Substitutions in a minibinder against a SnoaL-like domain-containing protein

The target is a SnoaL-like domain-containing protein from Alphaproteobacteria.

Target sequence: MNTEDESAINRVVNLYGFAVDTQGWELFDQIFTEDVDADYSETSHWRDLATLKSDFAGYHDPFDGTQHTMMNHLVHVDSDKANALTYATWRLIRRGLAGGDFWEGTGWYDDVLVRTAKGWRISSRVCRIIWWGGNPLVNETVPGVKFQLPVNALREERLAGRVRYFDAISQ

Starting binder sequence: MKVKVKGKVKDPKAKEVLENLVEFLEGKGYYIVAFEDEENTYFNITKLDVDEDESPAIAVRVDKEGNAYQLKHNG

Predicted starting complex, target first:
């Protein structure tokens, strides 16, 4: 385990939260590889950075604010590759809605990172929601379409072999 | 610009949802891919410059009762 590499990787993961919350999509160049594979669900799966940036910008545009809190950082470094497992809380805000201003969710990021000439970058991400609550109208930005997202249990995903961090530390 | 729709929509209640989506998306640079299983009709709403095998910008599921749900998150 390399302490300097672990610190650099945690910076990349933390920067993601602030990049989204400031809508600083150019900062994604410091976070992801150009050919990143980001799997958030069957219908939220990006295979290049340009499309990821464009879709994230569109998704987050209607919010009056967001807060992504990245926490419980675990990192396993193996030479020029690494695995990271991160809990996150996502808060989305739209002011003036009946029922309250915010929606919140929590989940994890299961990241594979590679060392590039410009530093560590996420090359593969699996993001899964554990739960969500608050006012669903915050997310209902398409007329007549209700908000419904699948939720996941971390223990079940690990038992099914779908949380890569745990495979990496079993060596 | 008129929203292109690929695929057939058989369920009359899903057609009503589709008509509302087309109206909402008009001029915004999207196309829609429709598909179904035994229980639901699905609409993948994708920007014109993005291949349909990439993640859609908006994903909608319509049940047999005509209730429409968003299936996409960018957490």
């Amino acid at each position: 385990m390399n302490t300097e590499d672990e610190s650099a990787i945690n910076r990349v993961v933390n920067l993601y939260g602030f990049a989204v919350d400031t809508q600083g999509w150019e900062l994604f160049d410091q976070i992801f590889t150009e050919d990143v594979d980001a799997d958030y669900s069957e219908t939220s799966h990006w295979r290049d950075l340009a499309t990821l940036k464009s879709d994230f910008a569109g998704y987050h545009d209607p919010f009056d604010g967001t807060q992504h809190t990245m926490m419980n950082h675990l990192v396993h470094v193996d030479s020029d590759k690494a695995n990271a497992l991160t809990y996150a809380t996502w808060r989305l805000i739209r002011r003036g809605l009946a029922g309250g201003d915010f929606w919140e969710g929590t989940g994890w990021y299961d990241d594979v990172l590679v060392r590039t000439a410009k530093g560590w970058r996420i090359s593969s991400r699996v993001c899964r929601i554990i739960w969500w609550g608050g006012n669903p109208l915050v997310n209902e930005t398409v007329p007549g379409v209700k908000f419904q997202l699948p939720v996941n249990a971390l223990r079940e995903e690990r038992l099914a072999g779908r949380v890569r961090y745990f495979d990496a530390i079993s060596q | 610009m008129k929203v292109k729709v690929k695929g057939k929509v058989k369920d009359p209640k899903a057609k009503e949802v589709l008509e509302n989506l087309v109206e909402f998306l008009e001029g915004k640079g999207y196309y829609i891919v429709a598909f179904e299983d035994e229980e639901n009709t699905y609409f993948n709403i994708t920007k014109l410059d993005v291949d349909e095998d990439e993640s859609p910008a908006i994903a909608v599921r319509v049940d047999k009762e005509g209730n429409a749900y968003q299936l996409k998150h960018n957490g």

All structures and binding outcomes here are computer predictions, not measurements.

1. R61L, in the binder's third strand, was predicted to be harmful. It replaced a positive charge with a hydrophobic side chain, but neither the mutant nor the starting design could be placed reliably on the target, so no contact explained the result.

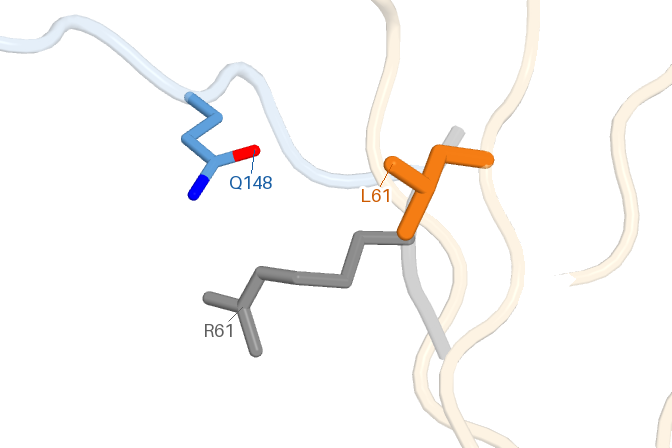
R61L near target Gln148, with the old side chain gray, the new one orange and target residues blue. In every panel, a dashed line is a polar contact in that particular model; the description keeps to bonds found in a majority of the models.

2. A59T in the third strand and L71W in a loop were together expected to reduce affinity. Both added bulk, but the binding position remained uncertain and their effects could not be separated.

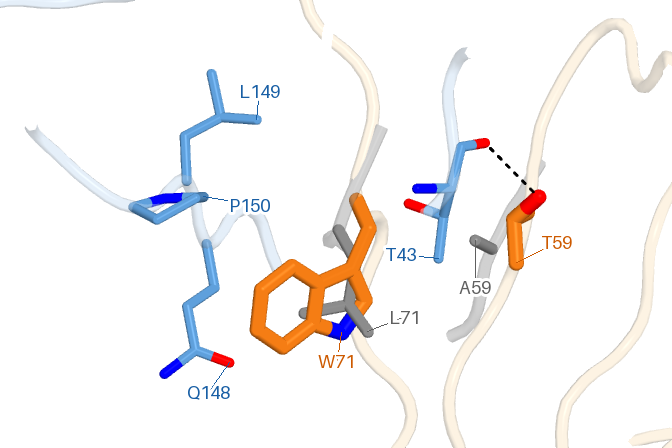
L71W and A59T with target Thr43, Gln148, Leu149 and Pro150.

3. The mutant carrying N44A (second strand), I58A (third strand) and N74D (near the C-terminus) was predicted to bind worse. It shortened two side chains and added a negative charge, with no dependable interface to show which mattered.

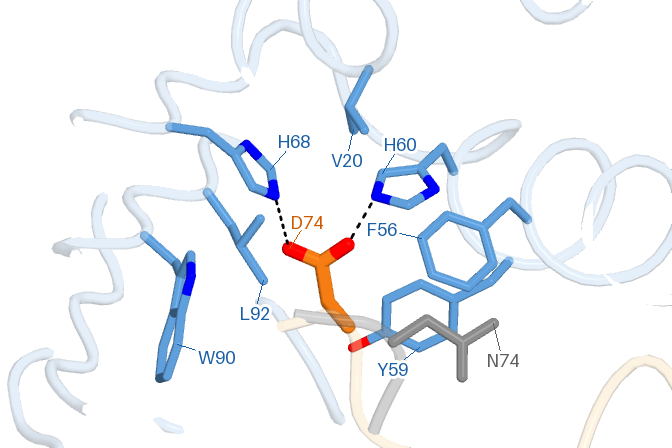
N74D with target Phe56, Tyr59, His60, His68, Trp90 and Leu92.

4. N67L and A68V, neighbours in the fourth strand, were predicted to be harmful. The strand became more hydrophobic, yet the binder still found no well-defined position.

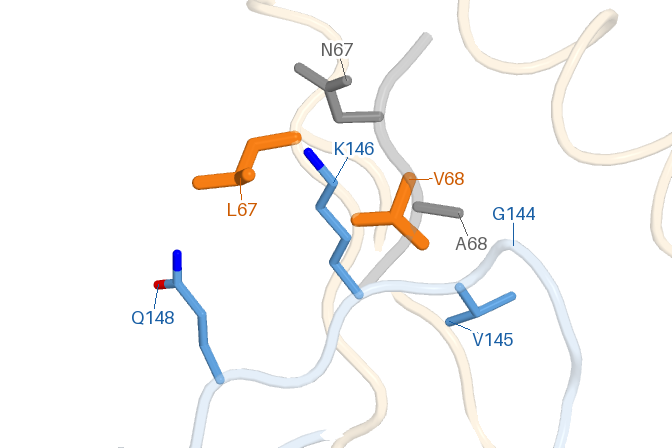
A68V and N67L with target Gly144, Val145, Lys146 and Gln148.

5. Lower affinity was expected from E54G with S55T, both in the loop before the third strand. Glycine removes a charge and loosens the backbone, while threonine adds a methyl group. No trustworthy contacts distinguished their effects.

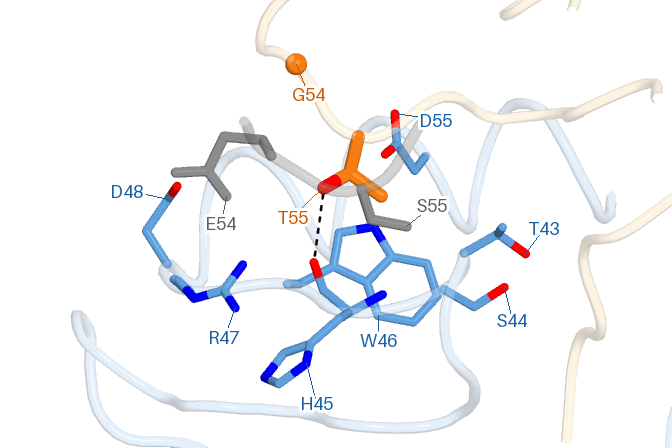
S55T and E54G with target Thr43 through Asp48 and Asp55.

6. E54Y was predicted to be harmless, leaving binding about the same. An aromatic ring in place of this loop's glutamate did not settle the binder onto the target.

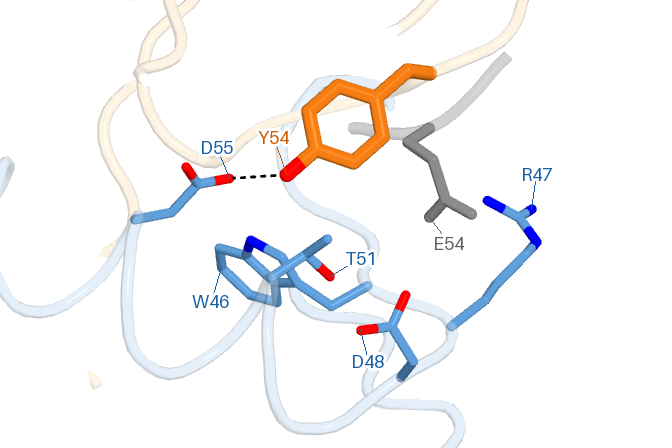
E54Y with target Trp46, Arg47, Asp48, Thr51 and Asp55.

7. With L21F, in the first helix, the binder was predicted to bind worse. Phenylalanine is bulkier and more rigid than leucine, but the modelled complex was too uncertain to supply a cause.

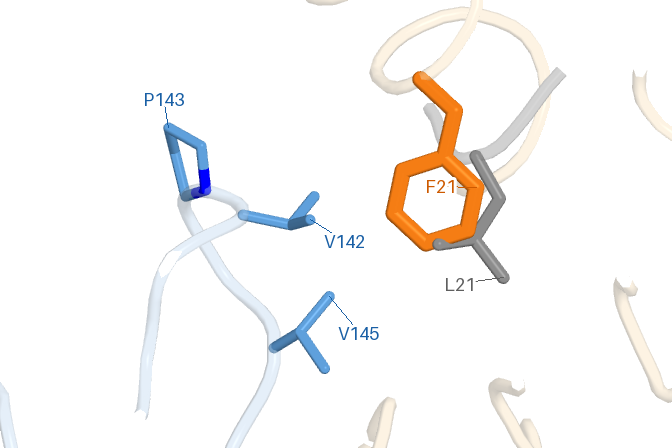
L21F with target Val142, Pro143 and Val145.

8. Combining L21K in that helix with R61A in the third strand was expected to reduce affinity. One position gained a positive charge and the other lost one, again without a reliable binding arrangement.

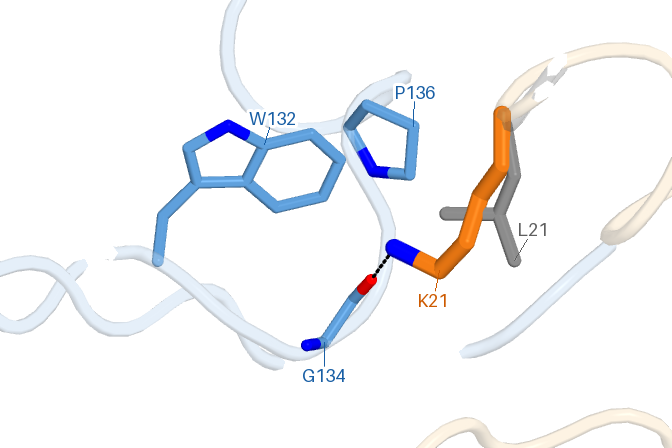
L21K with target Trp132, Gly134 and Pro136, the old binder overlaid on the new pose.

9. E54D was predicted to make little difference. The shorter acidic side chain formed a salt bridge with target Arg47, but this brought no clear advantage, and the starting design remained the current lead.

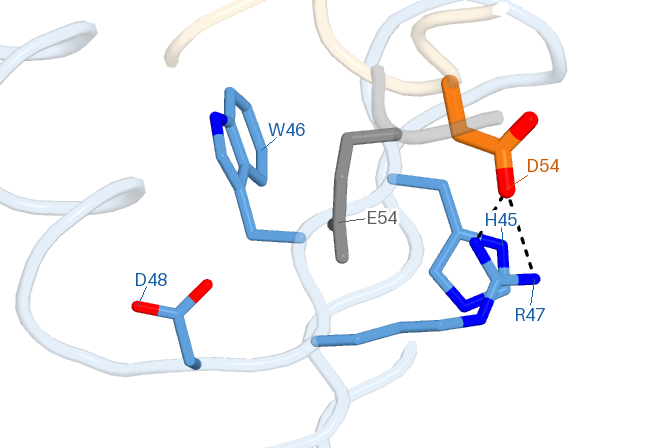
E54D with target His45, Trp46, Arg47 and Asp48.

10. Together, E54M (loop), R61Q (third strand) and Y69L (fourth strand) were predicted to be harmful. They removed two charges and an aromatic ring, and the mutant's placement was too doubtful to interpret.

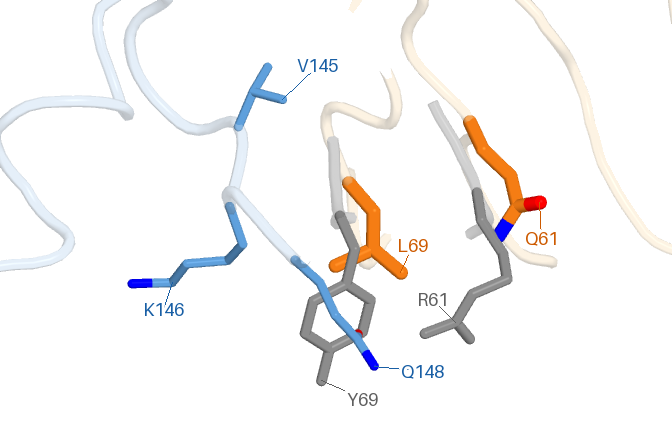
Y69L and R61Q with target Val145, Lys146 and Gln148.

11. S55T alone was expected to enhance affinity, and this mutant became the current lead. Where the serine had no reliable placement, binder Thr55 rested against target Ser44 and Trp46 and hydrogen-bonded to the backbone of target His45. Threonine probably suited this spot because it combines a hydroxyl with a methyl group that can meet a tryptophan ring. Its poorer showing in mutant 5 suggested that Gly54 had cancelled the benefit.

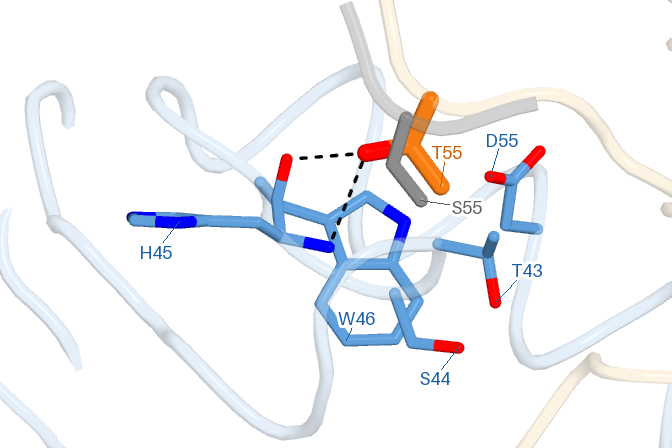
S55T with target Thr43, Ser44, His45, Trp46 and Asp55.

12. N44H in the second strand and N74P near the C-terminus were jointly predicted to be helpful, and both entered the current lead. Binder position 44 had no consistent target contact before or after. Binder Asn74 had lain against target Trp46, Phe56 and Tyr59. Proline kept Tyr59, exchanged the others for Trp103 and Leu149, and gained a backbone hydrogen bond to target His60.

Elsewhere, binder Lys72 gained a hydrogen bond to the backbone of target Thr43, while binder Thr55, Leu71 and His73 lost contact with target Ser44, Thr43 and Leu149, respectively. Proline's nonpolar ring may have suited its hydrophobic surroundings, but neither substitution was tested alone.

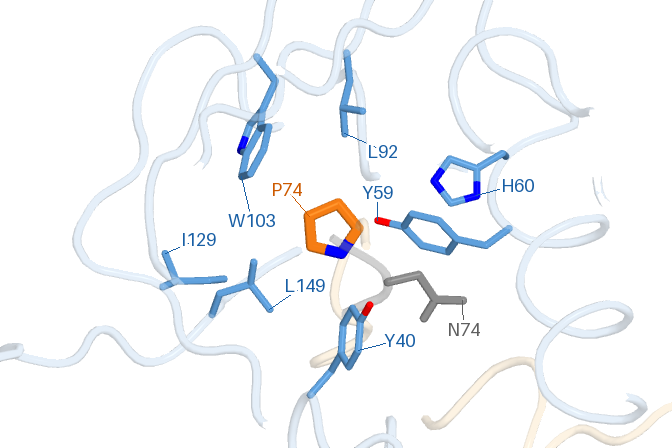
N74P with target Tyr40, Tyr59, His60, Leu92, Trp103, Ile129 and Leu149.

13. A57I (third strand) with Y69F (fourth strand) was predicted to bind far worse. Binder Ala57 had only grazed target Asp55, and binder Tyr69 had lain along target Lys146 and Gln148. The mutant no longer had a well-defined position. A bulky hydrophobic group beside the aspartate could have been responsible, as could loss of the tyrosine hydroxyl.

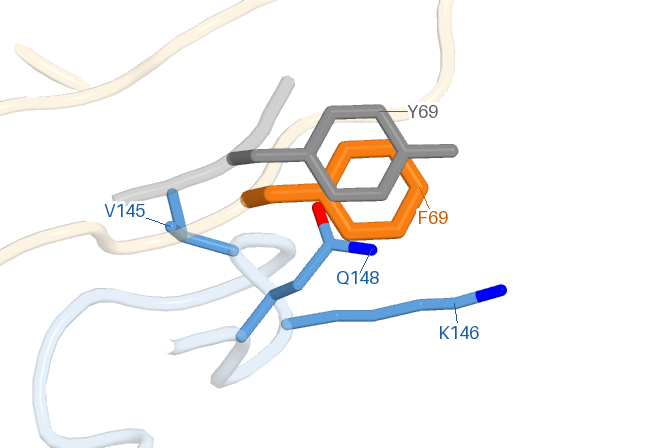
Y69F with target Val145, Lys146 and Gln148.

14. E54H, T55Y and P56S, consecutive in one loop, were expected to reduce affinity sharply. Binder Glu54 had sat near the like charge of target Asp48, whereas histidine contacted and hydrogen-bonded to target His45 and Arg47. Binder Tyr55 kept target Trp46 and reached Thr51, but lacked threonine's hydrogen bond to the His45 backbone. Binder Ser56 hydrogen-bonded to target Thr43 and Asp55, which proline had only brushed.

Binder His44, Thr46 and Leu48 also gained contacts, but the hydrogen bonds from binder Lys72 to target Thr43 and from binder Pro74 to target His60 disappeared. The rebuilt loop may have shifted the binder at the expense of its C-terminal segment, so new contacts alone were a poor guide.

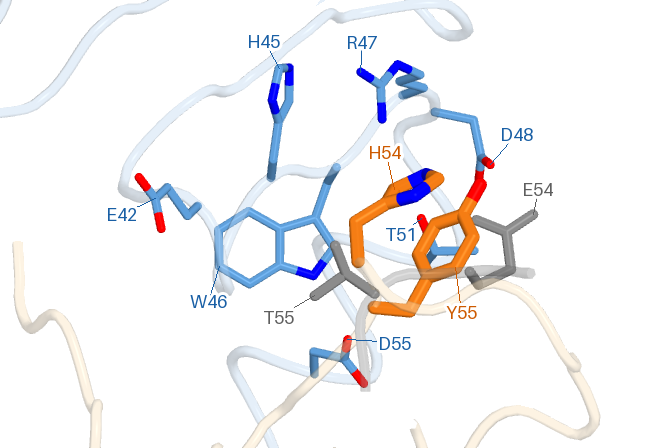
T55Y and E54H with target Glu42, His45, Trp46, Arg47, Asp48, Thr51 and Asp55.

15. The mutant with V22S (first helix), P74N and G75F (the last two residues) was predicted to bind far better and became the current lead. Binder position 22 had no lasting target contact in either form. Binder Gly75 had offered only backbone hydrogen bonds, to target Tyr16, His68 and Tyr109. Phenylalanine preserved them and nestled among target Tyr59, Trp90, Leu92, Trp103, Ile129 and Phe147. The restored binder Asn74 returned to target Trp46 and Phe56, kept Tyr59 and the backbone bond to His60, and hydrogen-bonded to target Asp55.

Binder Asn67 gained a hydrogen bond to target Lys146, and binder His73 engaged target Tyr40 and Leu149, while binder Gln70 and Lys72 lost some contacts. Filling an aromatic, hydrophobic pocket with a ring was the likeliest source of the gain, although the substitutions were not separated.

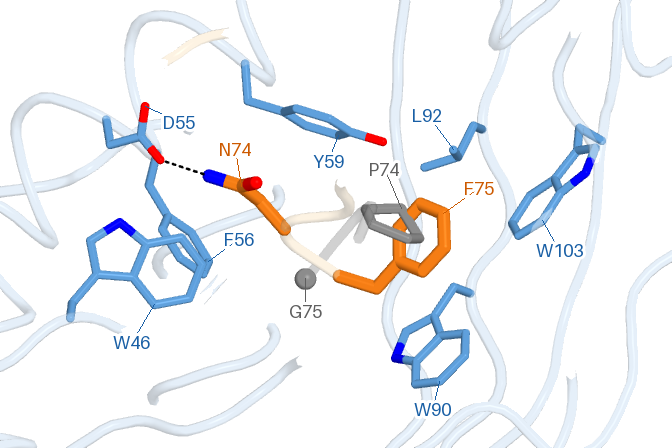
G75F and P74N with target Trp46, Asp55, Phe56, Tyr59, Trp90, Leu92 and Trp103.

16. T55S (loop), I58V (third strand) and Y69F (fourth strand) were together predicted to be harmful. Binder Ser55 kept the hydrogen bond to the target His45 backbone but lost Trp46, consistent with a role for threonine's methyl group. Binder Val58 still touched target Val142, and binder Phe69 still met target Lys146 and Gln148. The hydrogen bonds from binder Asn67 to target Lys146 and from binder Asn74 to target Asp55 were lost, so these small trims may have loosened the wider fit.

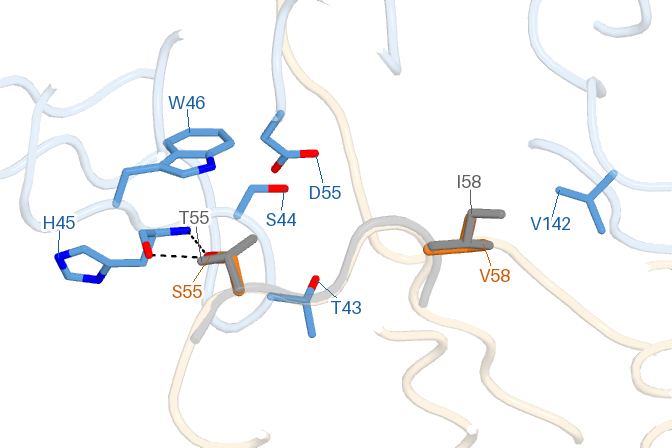
T55S and I58V with target Thr43 through Trp46, Asp55 and Val142.

17. A large drop in affinity was expected from L21A (first helix), T55D (loop) and Y69H (fourth strand). Binder Leu21 had lightly touched target Val142 and Val145, and alanine brushed only Val142. Binder Asp55 kept the bond to the target His45 backbone but lost Trp46. Binder His69 hydrogen-bonded to target Gln148 but lost Lys146, and the Asn67 and Asn74 hydrogen bonds broke as in the previous mutant. All three substitutions reduced nonpolar surface, a plausible shared cause.

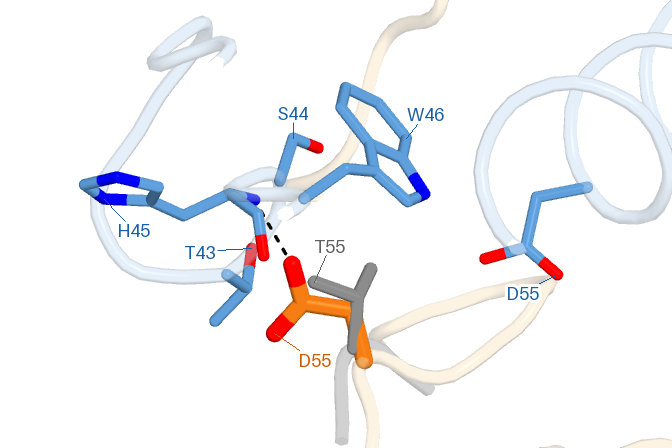
T55D with target Thr43, Ser44, His45, Trp46 and Asp55.

18. I58M and V60Q in the third strand, with F75L at the C-terminus, were predicted to be very harmful. Binder Ile58 and Val60 had met target Val142 and Val145, and binder Phe75 had occupied the pocket, but the mutant could not be positioned reliably. Leucine may have underfilled the pocket, or the flexible methionine and polar glutamine may have matched the target's valines poorly.

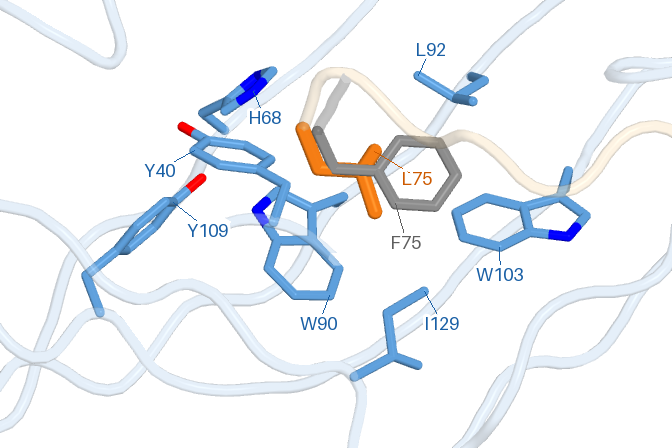
F75L with target Tyr40, His68, Trp90, Leu92, Trp103, Tyr109 and Ile129.

The best design was mutant 15, which carried V22S, N44H, S55T and G75F, with position 74 back to asparagine. It had a confidently modelled interface and was predicted to bind far better than the starting design.

Final binder sequence: MKVKVKGKVKDPKAKEVLENLSEFLEGKGYYIVAFEDEENTYFHITKLDVDEDETPAIAVRVDKEGNAYQLKHNF

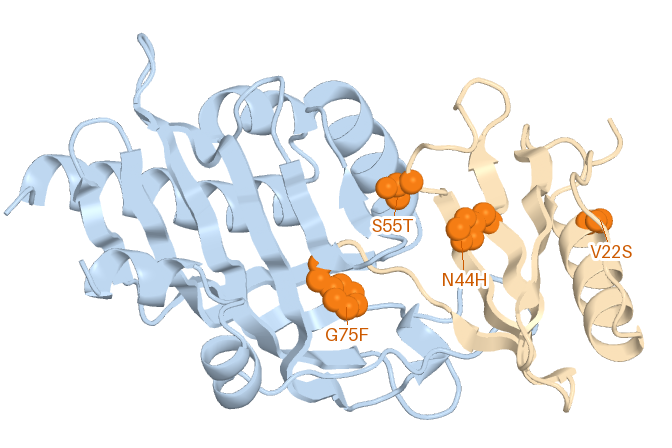
The final complex, with the target pale blue, the binder pale orange and side chains that differ from the start as orange spheres.

For this target, the predictions favor a C-terminal phenylalanine at binder position 75, with its ring in the pocket around target Trp90, Leu92 and Trp103 and its backbone bonded to target Tyr16, His68 and Tyr109. Beside it, binder Asn74 supplies a polar partner for target Asp55, binder His73 lies against target Tyr40, Ile129 and Leu149, and binder Lys72 forms a salt bridge with target Asp55. At binder position 55 they favor threonine, which can both hydrogen-bond to the target His45 backbone and touch Trp46. This was the only improvement isolated in a single substitution.

The target loop from Val142 to Gln148 appears to suit hydrophobic side chains at binder positions 24, 58, 60 and 68, with Tyr69 alongside and backbone bonds from binder Ala68 and Gln70 to target Lys146. The predictions argue against replacing binder Thr55, enlarging Ala57, or making the hydrophobic contact residues smaller or more polar, though these cautions rest on combined substitutions. They also offer little reason to pursue extra polar contacts from binder position 54.